Side-chain replacements in an antibody Fv against a Streptomyces PqqD family protein

Our target is a PqqD family protein from Streptomyces: MRSENGLETQVLPDGKVDFFLPRTGLRHRCGPTGTLMWIVLQRQDWQPERAAEVLAEQWGIASESLRPEVDAWVSHFHNEGLVRRCSA

Our starting antibody Fv, with its heavy and light chains each numbered sequentially, is: VH: EVQLVQSGAEVKKPGESLKISCKGSGYSFTDYPIGWVRQMPGKGLEWMGDIDMKLNMITYSEKFKVQVTISADKSISTAYLQWSSLKASDTAMYYCARIFRLESDIFNLRFDYWGQGTLVTVSS VL: DIVMTQTPLSLSVTPGQPASISCRSSQSTSEGLFTSSLHWYLQKPGQSPQLLIYKESNRASGVPDRFSGSGSGTDFTLKISRVEAEDVGVYYCSQSGINSTTFGQGTKVEIK

Predicted complex (target, then binder):
Amino acid sequence: MRSENGLETQVLPDGKVDFFLPRTGLRHRCGPTGTLMWIVLQRQDWQPERAAEVLAEQWGIASESLRPEVDAWVSHFHNEGLVRRCSA
Amino acid sequence: EVQLVQSGAEVKKPGESLKISCKGSGYSFTDYPIGWVRQMPGKGLEWMGDIDMKLNMITYSEKFKVQVTISADKSISTAYLQWSSLKASDTAMYYCARIFRLESDIFNLRFDYWGQGTLVTVSS
Amino acid sequence: DIVMTQTPLSLSVTPGQPASISCRSSQSTSEGLFTSSLHWYLQKPGQSPQLLIYKESNRASGVPDRFSGSGSGTDFTLKISRVEAEDVGVYYCSQSGINSTTFGQGTKVEIK
Repeated sequence: MRSENGLETQVLPDGKVDFFLPRTGLRHRCGPTGTLMWIVLQRQDWQPERAAEVLAEQWGIASESLRPEVDAWVSHFHNEGLVRRCSA
Repeated sequence: EVQLVQSGAEVKKPGESLKISCKGSGYSFTDYPIGWVRQMPGKGLEWMGDIDMKLNMITYSEKFKVQVTISADKSISTAYLQWSSLKASDTAMYYCARIFRLESDIFNLRFDYWGQGTLVTVSS
Repeated sequence: DIVMTQTPLSLSVTPGQPASISCRSSQSTSEGLFTSSLHWYLQKPGQSPQLLIYKESNRASGVPDRFSGSGSGTDFTLKISRVEAEDVGVYYCSQSGINSTTFGQGTKVEIK
């Protein structure tokens, strides 16, 4: 997975995030949990196991318990057209 | 050595546009966000916003989100702060600063290197 | 919005004597989805700010050990064990998270 080329993101003061893709006119907004997921997944190169480990360390819980939520956010971002599958 | 070099002082009139710059060197420019901080004459520091060039992500302070535009040109390692229409109340020193963030520590944001500042004077 | 309140706003110190600056946050650094960290900056006269203490108590590179930071939650303190002439300037606390950064008003430190 990778973010779409040219995707612009803007974190709002209330913690929400706005997405805008100028190429297609796509716009999407997530709440604060989506902001956190987007940032962590991007920084971990869209590897959900690594993202879950980072969050688990911060929250003091098992990464396995977070993995289903992280996977759901990856699917959500993909279904909204914000990320694309890398060629294999 | 890490350096942030800002564009020179500006003297402008109300209603004019302005774009000031901050060029980073001595490090991988896109690996660290750039923040902008205002200091009005005789006053303290105010965070205006930042840009994460790796994430293509901008964060604005509520106070400044409609007053300025933050941008960057990664190809020349330069971040920008711009106004479409200056006001006398925009007279201030403007600093850029590099934001330190470890790959695995998304909550620990701090300004580890600062530019020299750009003095903007807006008067009729 | 988070408000950072520094006390005192001004401090005159005899060289070699200790100094202490308080910073109080309207919101705990350890609460909420977007936790944050407390940092201290020094702006010497005519200079850009410089990072002094990060994550409440860690000294930035090159900062002398006479500077120490402490605190948690909403109450934080910067201490200078023996003030030297080069320590004059304005000290700012700052609370930074992923969606905002807030500075205190500043504390001006002068030598008597």

Every structure here is computed, and every shift in binding is a prediction that no experiment has checked.

We begin with two replacements in the heavy chain, I58H and T59D. This variant underperforms the start by a wide margin in silico. In the starting CDR-H2, heavy Ile58 forms backbone hydrogen bonds with target Thr9 and Val11, much as neighbouring strands do, and heavy Thr59 rests against that same valine. The variant cannot be placed reliably on the target, so we have no new contacts to inspect. A charged aspartate beside a hydrophobic valine is a plausible cause, but we cannot separate the two replacements. The start remains our working design.

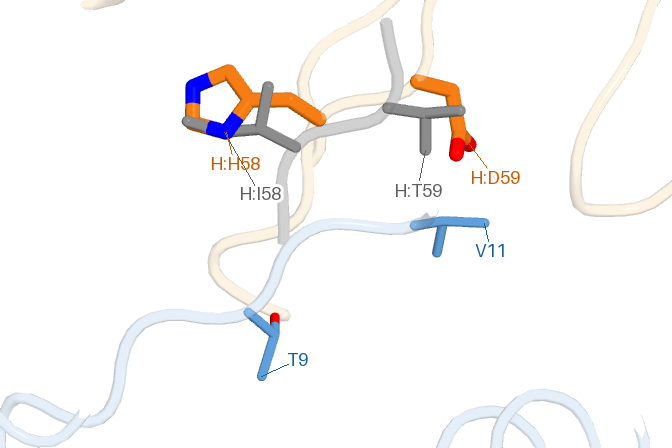
Heavy I58H and T59D are shown beside target Thr9 and Val11, with old side chains in gray, new ones in orange and target residues in blue. Each close-up shows one of several predicted models, with close polar atoms joined by dashes; the text follows the consensus of the predictions, so the two can differ.

Now take heavy D105S, in CDR-H3. Predicted binding is essentially unchanged. Heavy Asp105 only grazes target Gln58, whereas the serine version makes a backbone hydrogen bond to target Arg43. So a new hydrogen bond in a model need not bring a net gain, and we keep the aspartate.

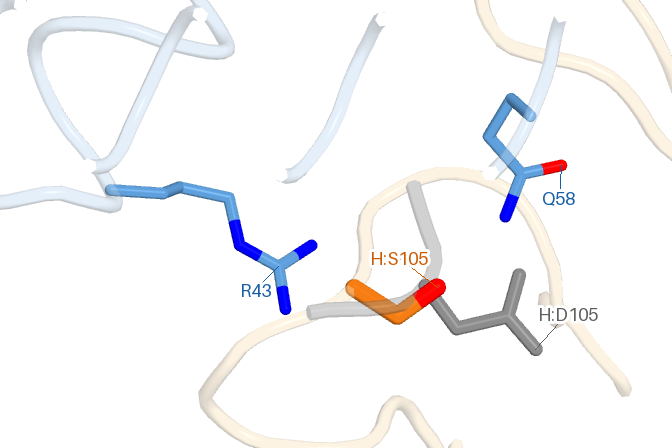
Heavy D105S is shown with target Arg43 and Gln58.

Pairing heavy M57F with light F34Y makes the modelled interface deteriorate sharply. Heavy Met57, in CDR-H2, lies against target Thr9, Val11 and Ile39. Light Phe34, in CDR-L1, covers target Gly15, Pro32, Thr35 and Leu36. One replacement swaps a flexible chain for a rigid ring, and the other brings a hydroxyl to a largely nonpolar patch. Either might spoil the fit, but with no dependable structure for the variant we cannot say which. Neither goes forward.

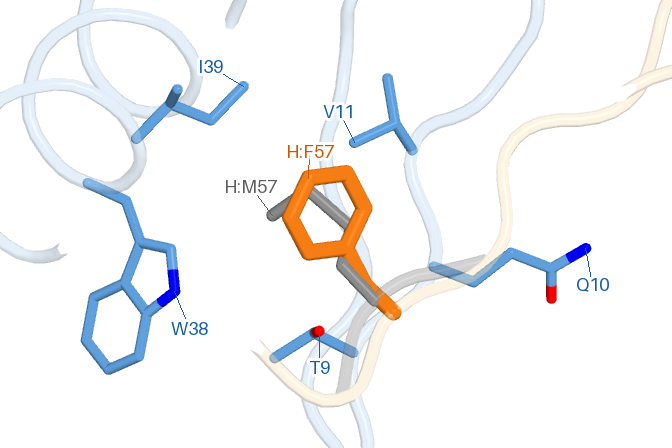
Heavy M57F is shown among target Thr9, Gln10, Val11, Trp38 and Ile39.

With heavy E103W and D105S together, predicted binding is far weaker. In the working design, heavy Glu103 hydrogen bonds through its backbone to target Gln44, and heavy Asp105 sits at the fringe near target Gln58. The variant gives no trustworthy arrangement of the complex. Because D105S alone is predicted to be harmless, suspicion falls on the tryptophan, which may be too bulky for this polar part of the site. We leave both behind.

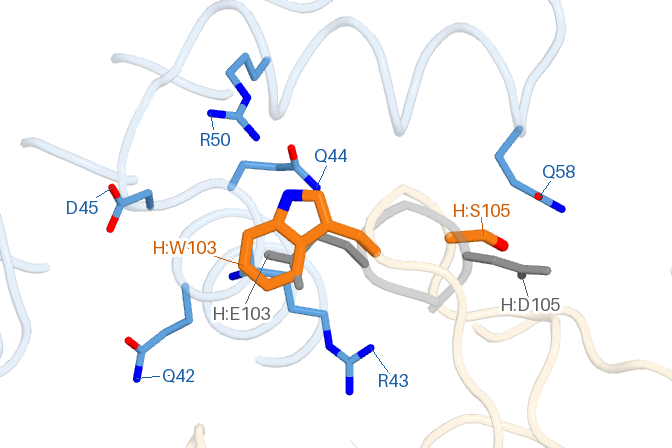
Heavy E103W and D105S are shown near target Arg43, Gln44, Asp45, Arg50 and Gln58.

Light F34M, on its own, is predicted to be harmful. Where the phenylalanine spans target Gly15, Pro32, Thr35 and Leu36, methionine reaches only Pro32. Both side chains are hydrophobic, so the likely difference is shape: a broad, flat ring covers a surface that a slender chain cannot. Light Phe34 stays.

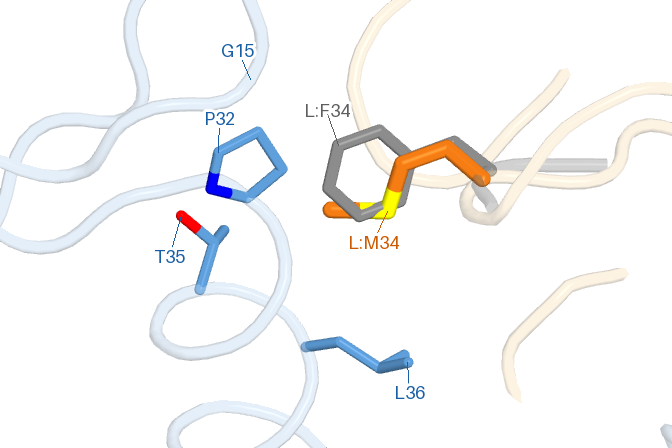
Light F34M is shown against target Gly15, Pro32, Thr35 and Leu36.

Moving to CDR-L3, we have light N99I, which outperforms the working design in silico. Light Asn99 hydrogen bonds to the backbone of target Pro13. Isoleucine gives up that bond and settles against target Val11 and Gly15. Nearby, light Phe34 loses touch with target Gly15, and light Ile98 with target Ile39. Burying more of the target's valine is apparently worth more than those losses. Light Ile99 becomes part of the working design.

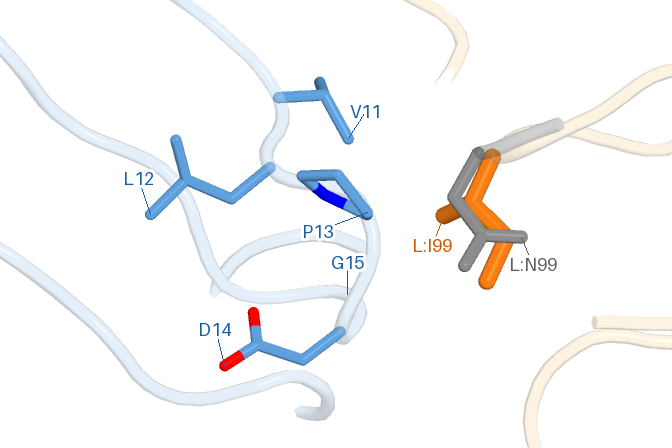
Light N99I is shown along the target stretch from Val11 to Gly15.

The next variant combines heavy I58T with light T35D, and the modelled interface comes out about level. Heavy Thr58 keeps the backbone bonds to target Thr9 and Val11, so that pairing does not require isoleucine. Light Thr35 hydrogen bonds to target Gln58, while the aspartate finds no lasting partner. Among several shifts elsewhere, heavy Ser104 picks up a backbone hydrogen bond to target Gln58, and heavy Ile106 leaves target Val40. Gains and losses may simply cancel. We adopt neither replacement.

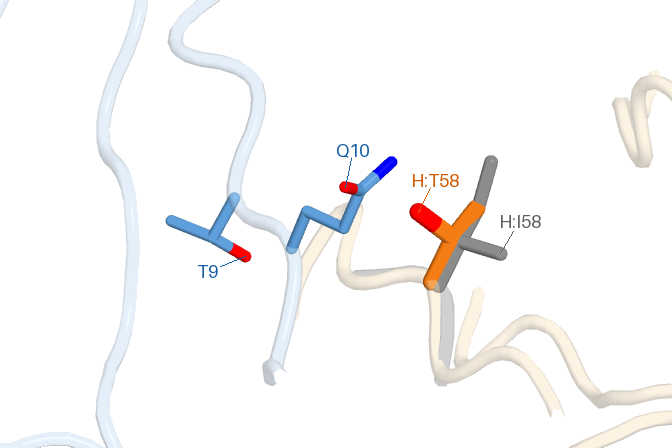
Heavy I58T is shown beside target Thr9 and Gln10.

Light F34S gives weaker predicted binding. The ring in the working design lies over target Pro32, Thr35 and Leu36, and the small, polar serine holds no consistent contact with the target. Light Ile99 also slips away from target Gly15. Light Thr35 and Ile98 gain contacts with target Gln58 and Ile39, respectively, but these seem too little to make up for the uncovered patch. We retain the phenylalanine.

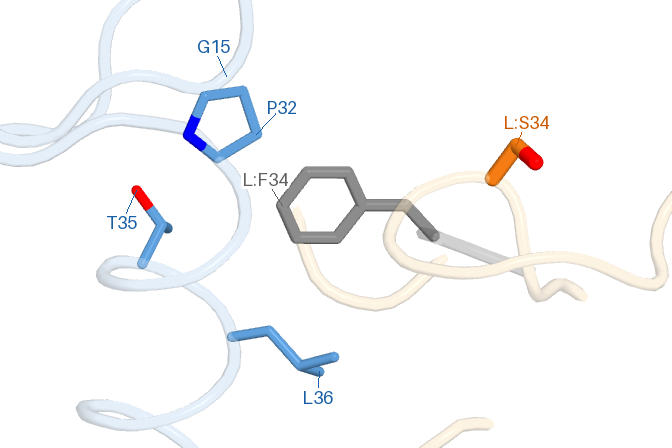
Light F34S is shown with target Gly15, Pro32, Thr35 and Leu36.

Staying in CDR-L1, consider light L33W with F34Y. The pair is predicted to be very harmful. Light Leu33 touches target Pro32, Thr33, Leu36 and Trp59, yet the larger tryptophan keeps only Pro32. Light Tyr34 loses the phenylalanine's contacts and merely brushes target Asp14. Bigger side chains end up covering less of the target, which suggests that the loop no longer seats against the start of this helix. We cannot divide the blame, and both replacements are dropped.

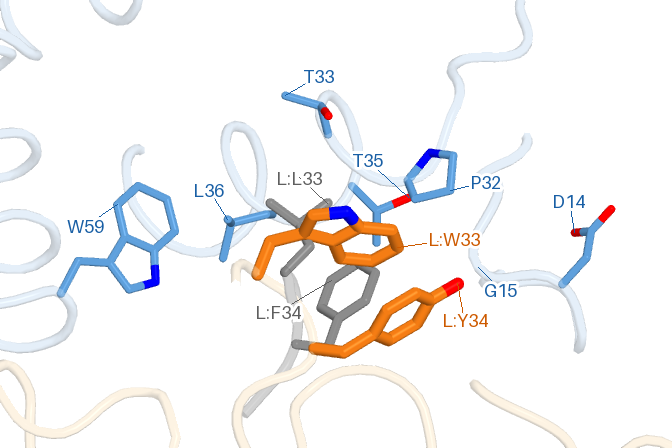
Light L33W and F34Y are shown with target residues including Asp14, Pro32, Thr33, Leu36 and Trp59.

When heavy D105L accompanies light F34D, the variant underperforms severely in silico. No reliable model of the complex emerges, so we reason from the old contacts. Heavy Asp105 has only a glancing contact with target Gln58, whereas light Phe34 covers target Pro32, Thr35 and Leu36. Burying a carboxylate on that surface should be costly. This makes F34D the likelier cause, though the leucine could contribute. The working design stands.

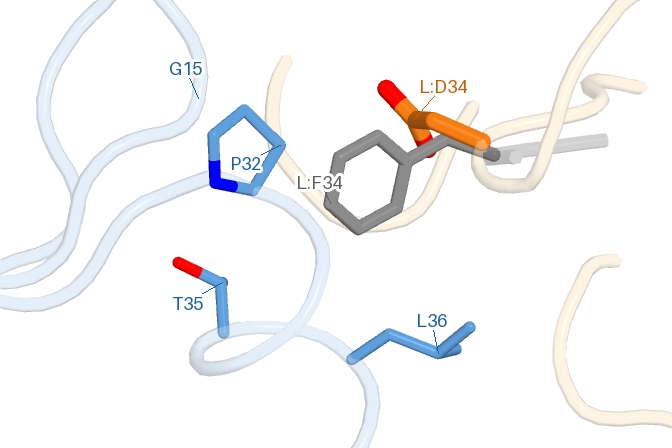
Light F34D is shown facing target Gly15, Pro32, Thr35 and Leu36.

Back in CDR-H2, the replacement is heavy M57L, and the modelled interface deteriorates. Leucine meets the same target residues as methionine, Thr9, Val11 and Ile39, so its own contacts do not explain the result. Next door, however, heavy Asn56 loses a backbone hydrogen bond to target Thr9. Perhaps unbranched methionine fits this space without disturbing the adjoining backbone, and branched leucine does not. We keep heavy Met57.

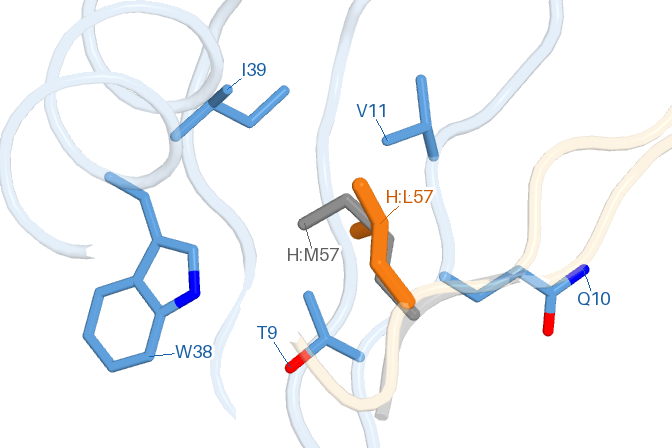
Heavy M57L is shown among target Thr9, Gln10, Val11, Trp38 and Ile39.

Heavy I58R and E103K come as a pair, and predicted binding is stronger. Heavy Arg58 preserves the backbone bonds to target Thr9 and Val11. Heavy Lys103 keeps the backbone bond that glutamate makes to target Gln44, and it also lies along target Arg43 and Gln44 and forms a salt bridge with target Asp45. Turning a negative charge positive near an aspartate is an appealing explanation, although neither replacement is tested alone. Both enter the working design.

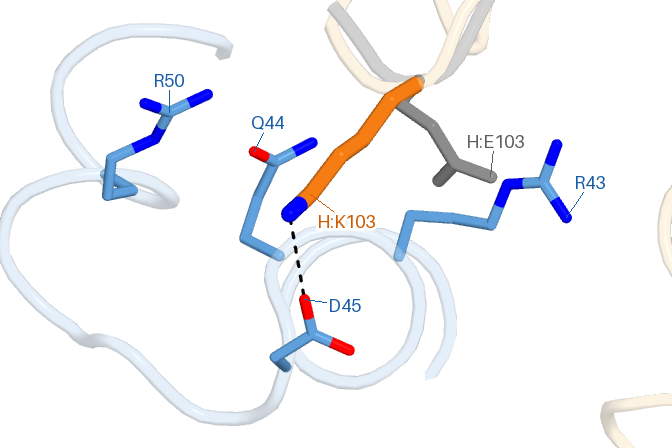
Heavy E103K is shown with target Arg43, Gln44, Asp45 and Arg50.

Heavy L55I, in CDR-H2, is predicted to be harmless, with no real benefit. Leucine and isoleucine each lean on target Gln42, and moving the branch point seems to matter little to that contact. The working design keeps its leucine.

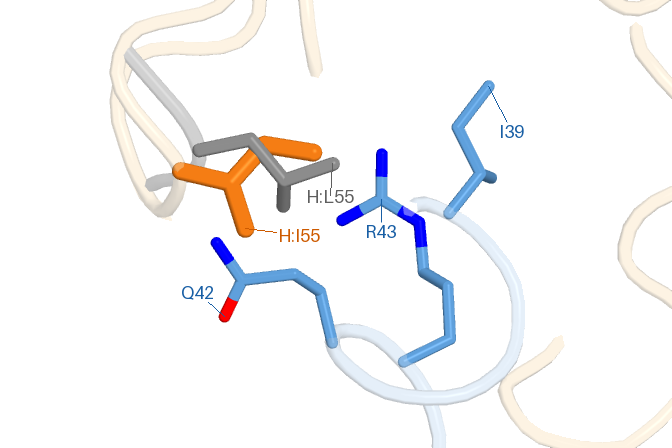
Heavy L55I is shown near target Ile39, Gln42 and Arg43.

Combine heavy L55I with heavy R101F, and the modelled interface improves. Heavy position 55 touches target Gln42 as before. In CDR-H3, heavy Arg101 lies against target Arg43, bringing two positive charges close together. Phenylalanine keeps the contact without the repulsion, and an aromatic face can interact favorably with an arginine. Heavy Ile106 also gains target Val54, and light Ile98 regains target Ile39, while light Ile99 loses target Gly15. Since L55I alone makes no clear difference, R101F probably supplies the gain. We carry both forward.

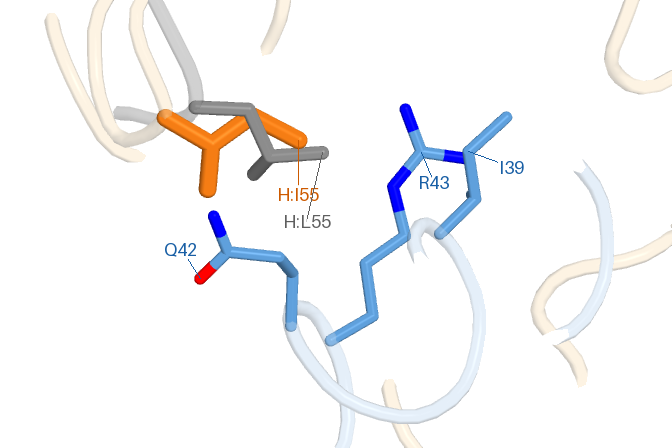
Heavy L55I, from the variant that also contains R101F, is shown with target Ile39, Gln42 and Arg43.

At the same CDR-H3 position, heavy F101K makes predicted binding much weaker. Lysine still reaches target Arg43, but it puts a positive charge beside it again. Elsewhere, the contact with target Gly15 passes from light Phe34 to light Ile99. Arginine and lysine both fare worse than phenylalanine here, which supports the inference that this spot disfavors a cation. Heavy Phe101 remains.

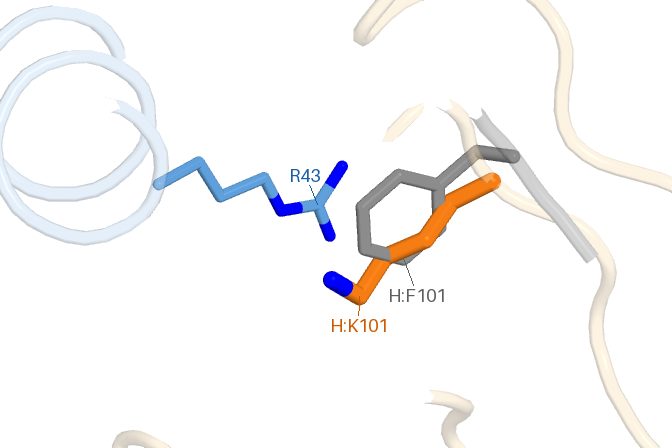
Heavy F101K is shown next to target Arg43.

Heavy D31S together with heavy I55M performs on a par with the working design in silico. At heavy position 31, in CDR-H1, neither aspartate nor serine engages the target in any lasting way. Heavy Met55 keeps the isoleucine's contact with target Gln42 and extends to target Ile39, without an evident payoff. Neither replacement is taken up.

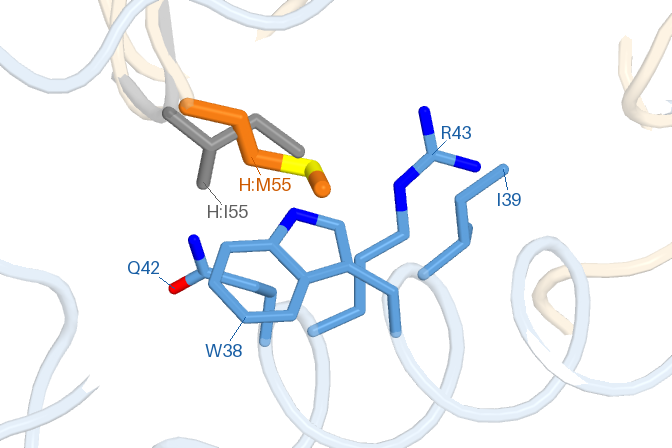
Heavy I55M is shown with target Trp38, Ile39, Gln42 and Arg43.

The best design of the series therefore carries heavy L55I, I58R, R101F and E103K, together with light N99I, and it outperforms the start by a large margin in silico. Its sequence is: VH: EVQLVQSGAEVKKPGESLKISCKGSGYSFTDYPIGWVRQMPGKGLEWMGDIDMKINMRTYSEKFKVQVTISADKSISTAYLQWSSLKASDTAMYYCARIFFLKSDIFNLRFDYWGQGTLVTVSS VL: DIVMTQTPLSLSVTPGQPASISCRSSQSTSEGLFTSSLHWYLQKPGQSPQLLIYKESNRASGVPDRFSGSGSGTDFTLKISRVEAEDVGVYYCSQSGIISTTFGQGTKVEIK

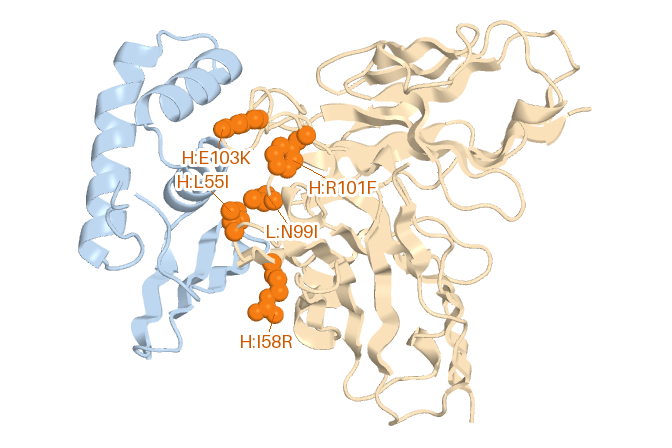
The whole final complex is shown with the target in pale blue, the binder in pale orange and the side chains that differ from the start as orange spheres.

So what does this target want from a binder? The final interface is modelled with confidence, and the predictions point to three regions. Along the target strand containing Thr9 and Val11, they favor backbone pairing through heavy Asn56 and heavy position 58, where isoleucine, threonine and arginine all maintain the bonds. Around target Val11, they favor a flexible methionine at heavy 57 and a hydrophobic isoleucine at light 99, with heavy Thr59 left in place.

On the target surface around Pro32 and Leu36, the predictions favor closely fitting nonpolar side chains: light Leu33 and especially light Phe34, with heavy Phe107 alongside. Every variant that replaces light Phe34 underperforms in silico, though only methionine and serine are tested alone.

Around target Arg43 and Asp45, they favor attention to local charge. A neutral aromatic ring at heavy 101 suits the arginine, which also forms a salt bridge with heavy Asp52 in the final model, and a lysine at heavy 103 appears to suit the aspartate. Heavy 55 accepts several hydrophobic side chains, and heavy 31 and 105 seem to tolerate serine. The predictions argue against a positive charge at heavy 101, leucine at heavy 57 and the loss of phenylalanine at light 34. Less directly, from paired replacements, they also argue against aspartate at heavy 59 and bulky rings at heavy 57, heavy 103 or light 33.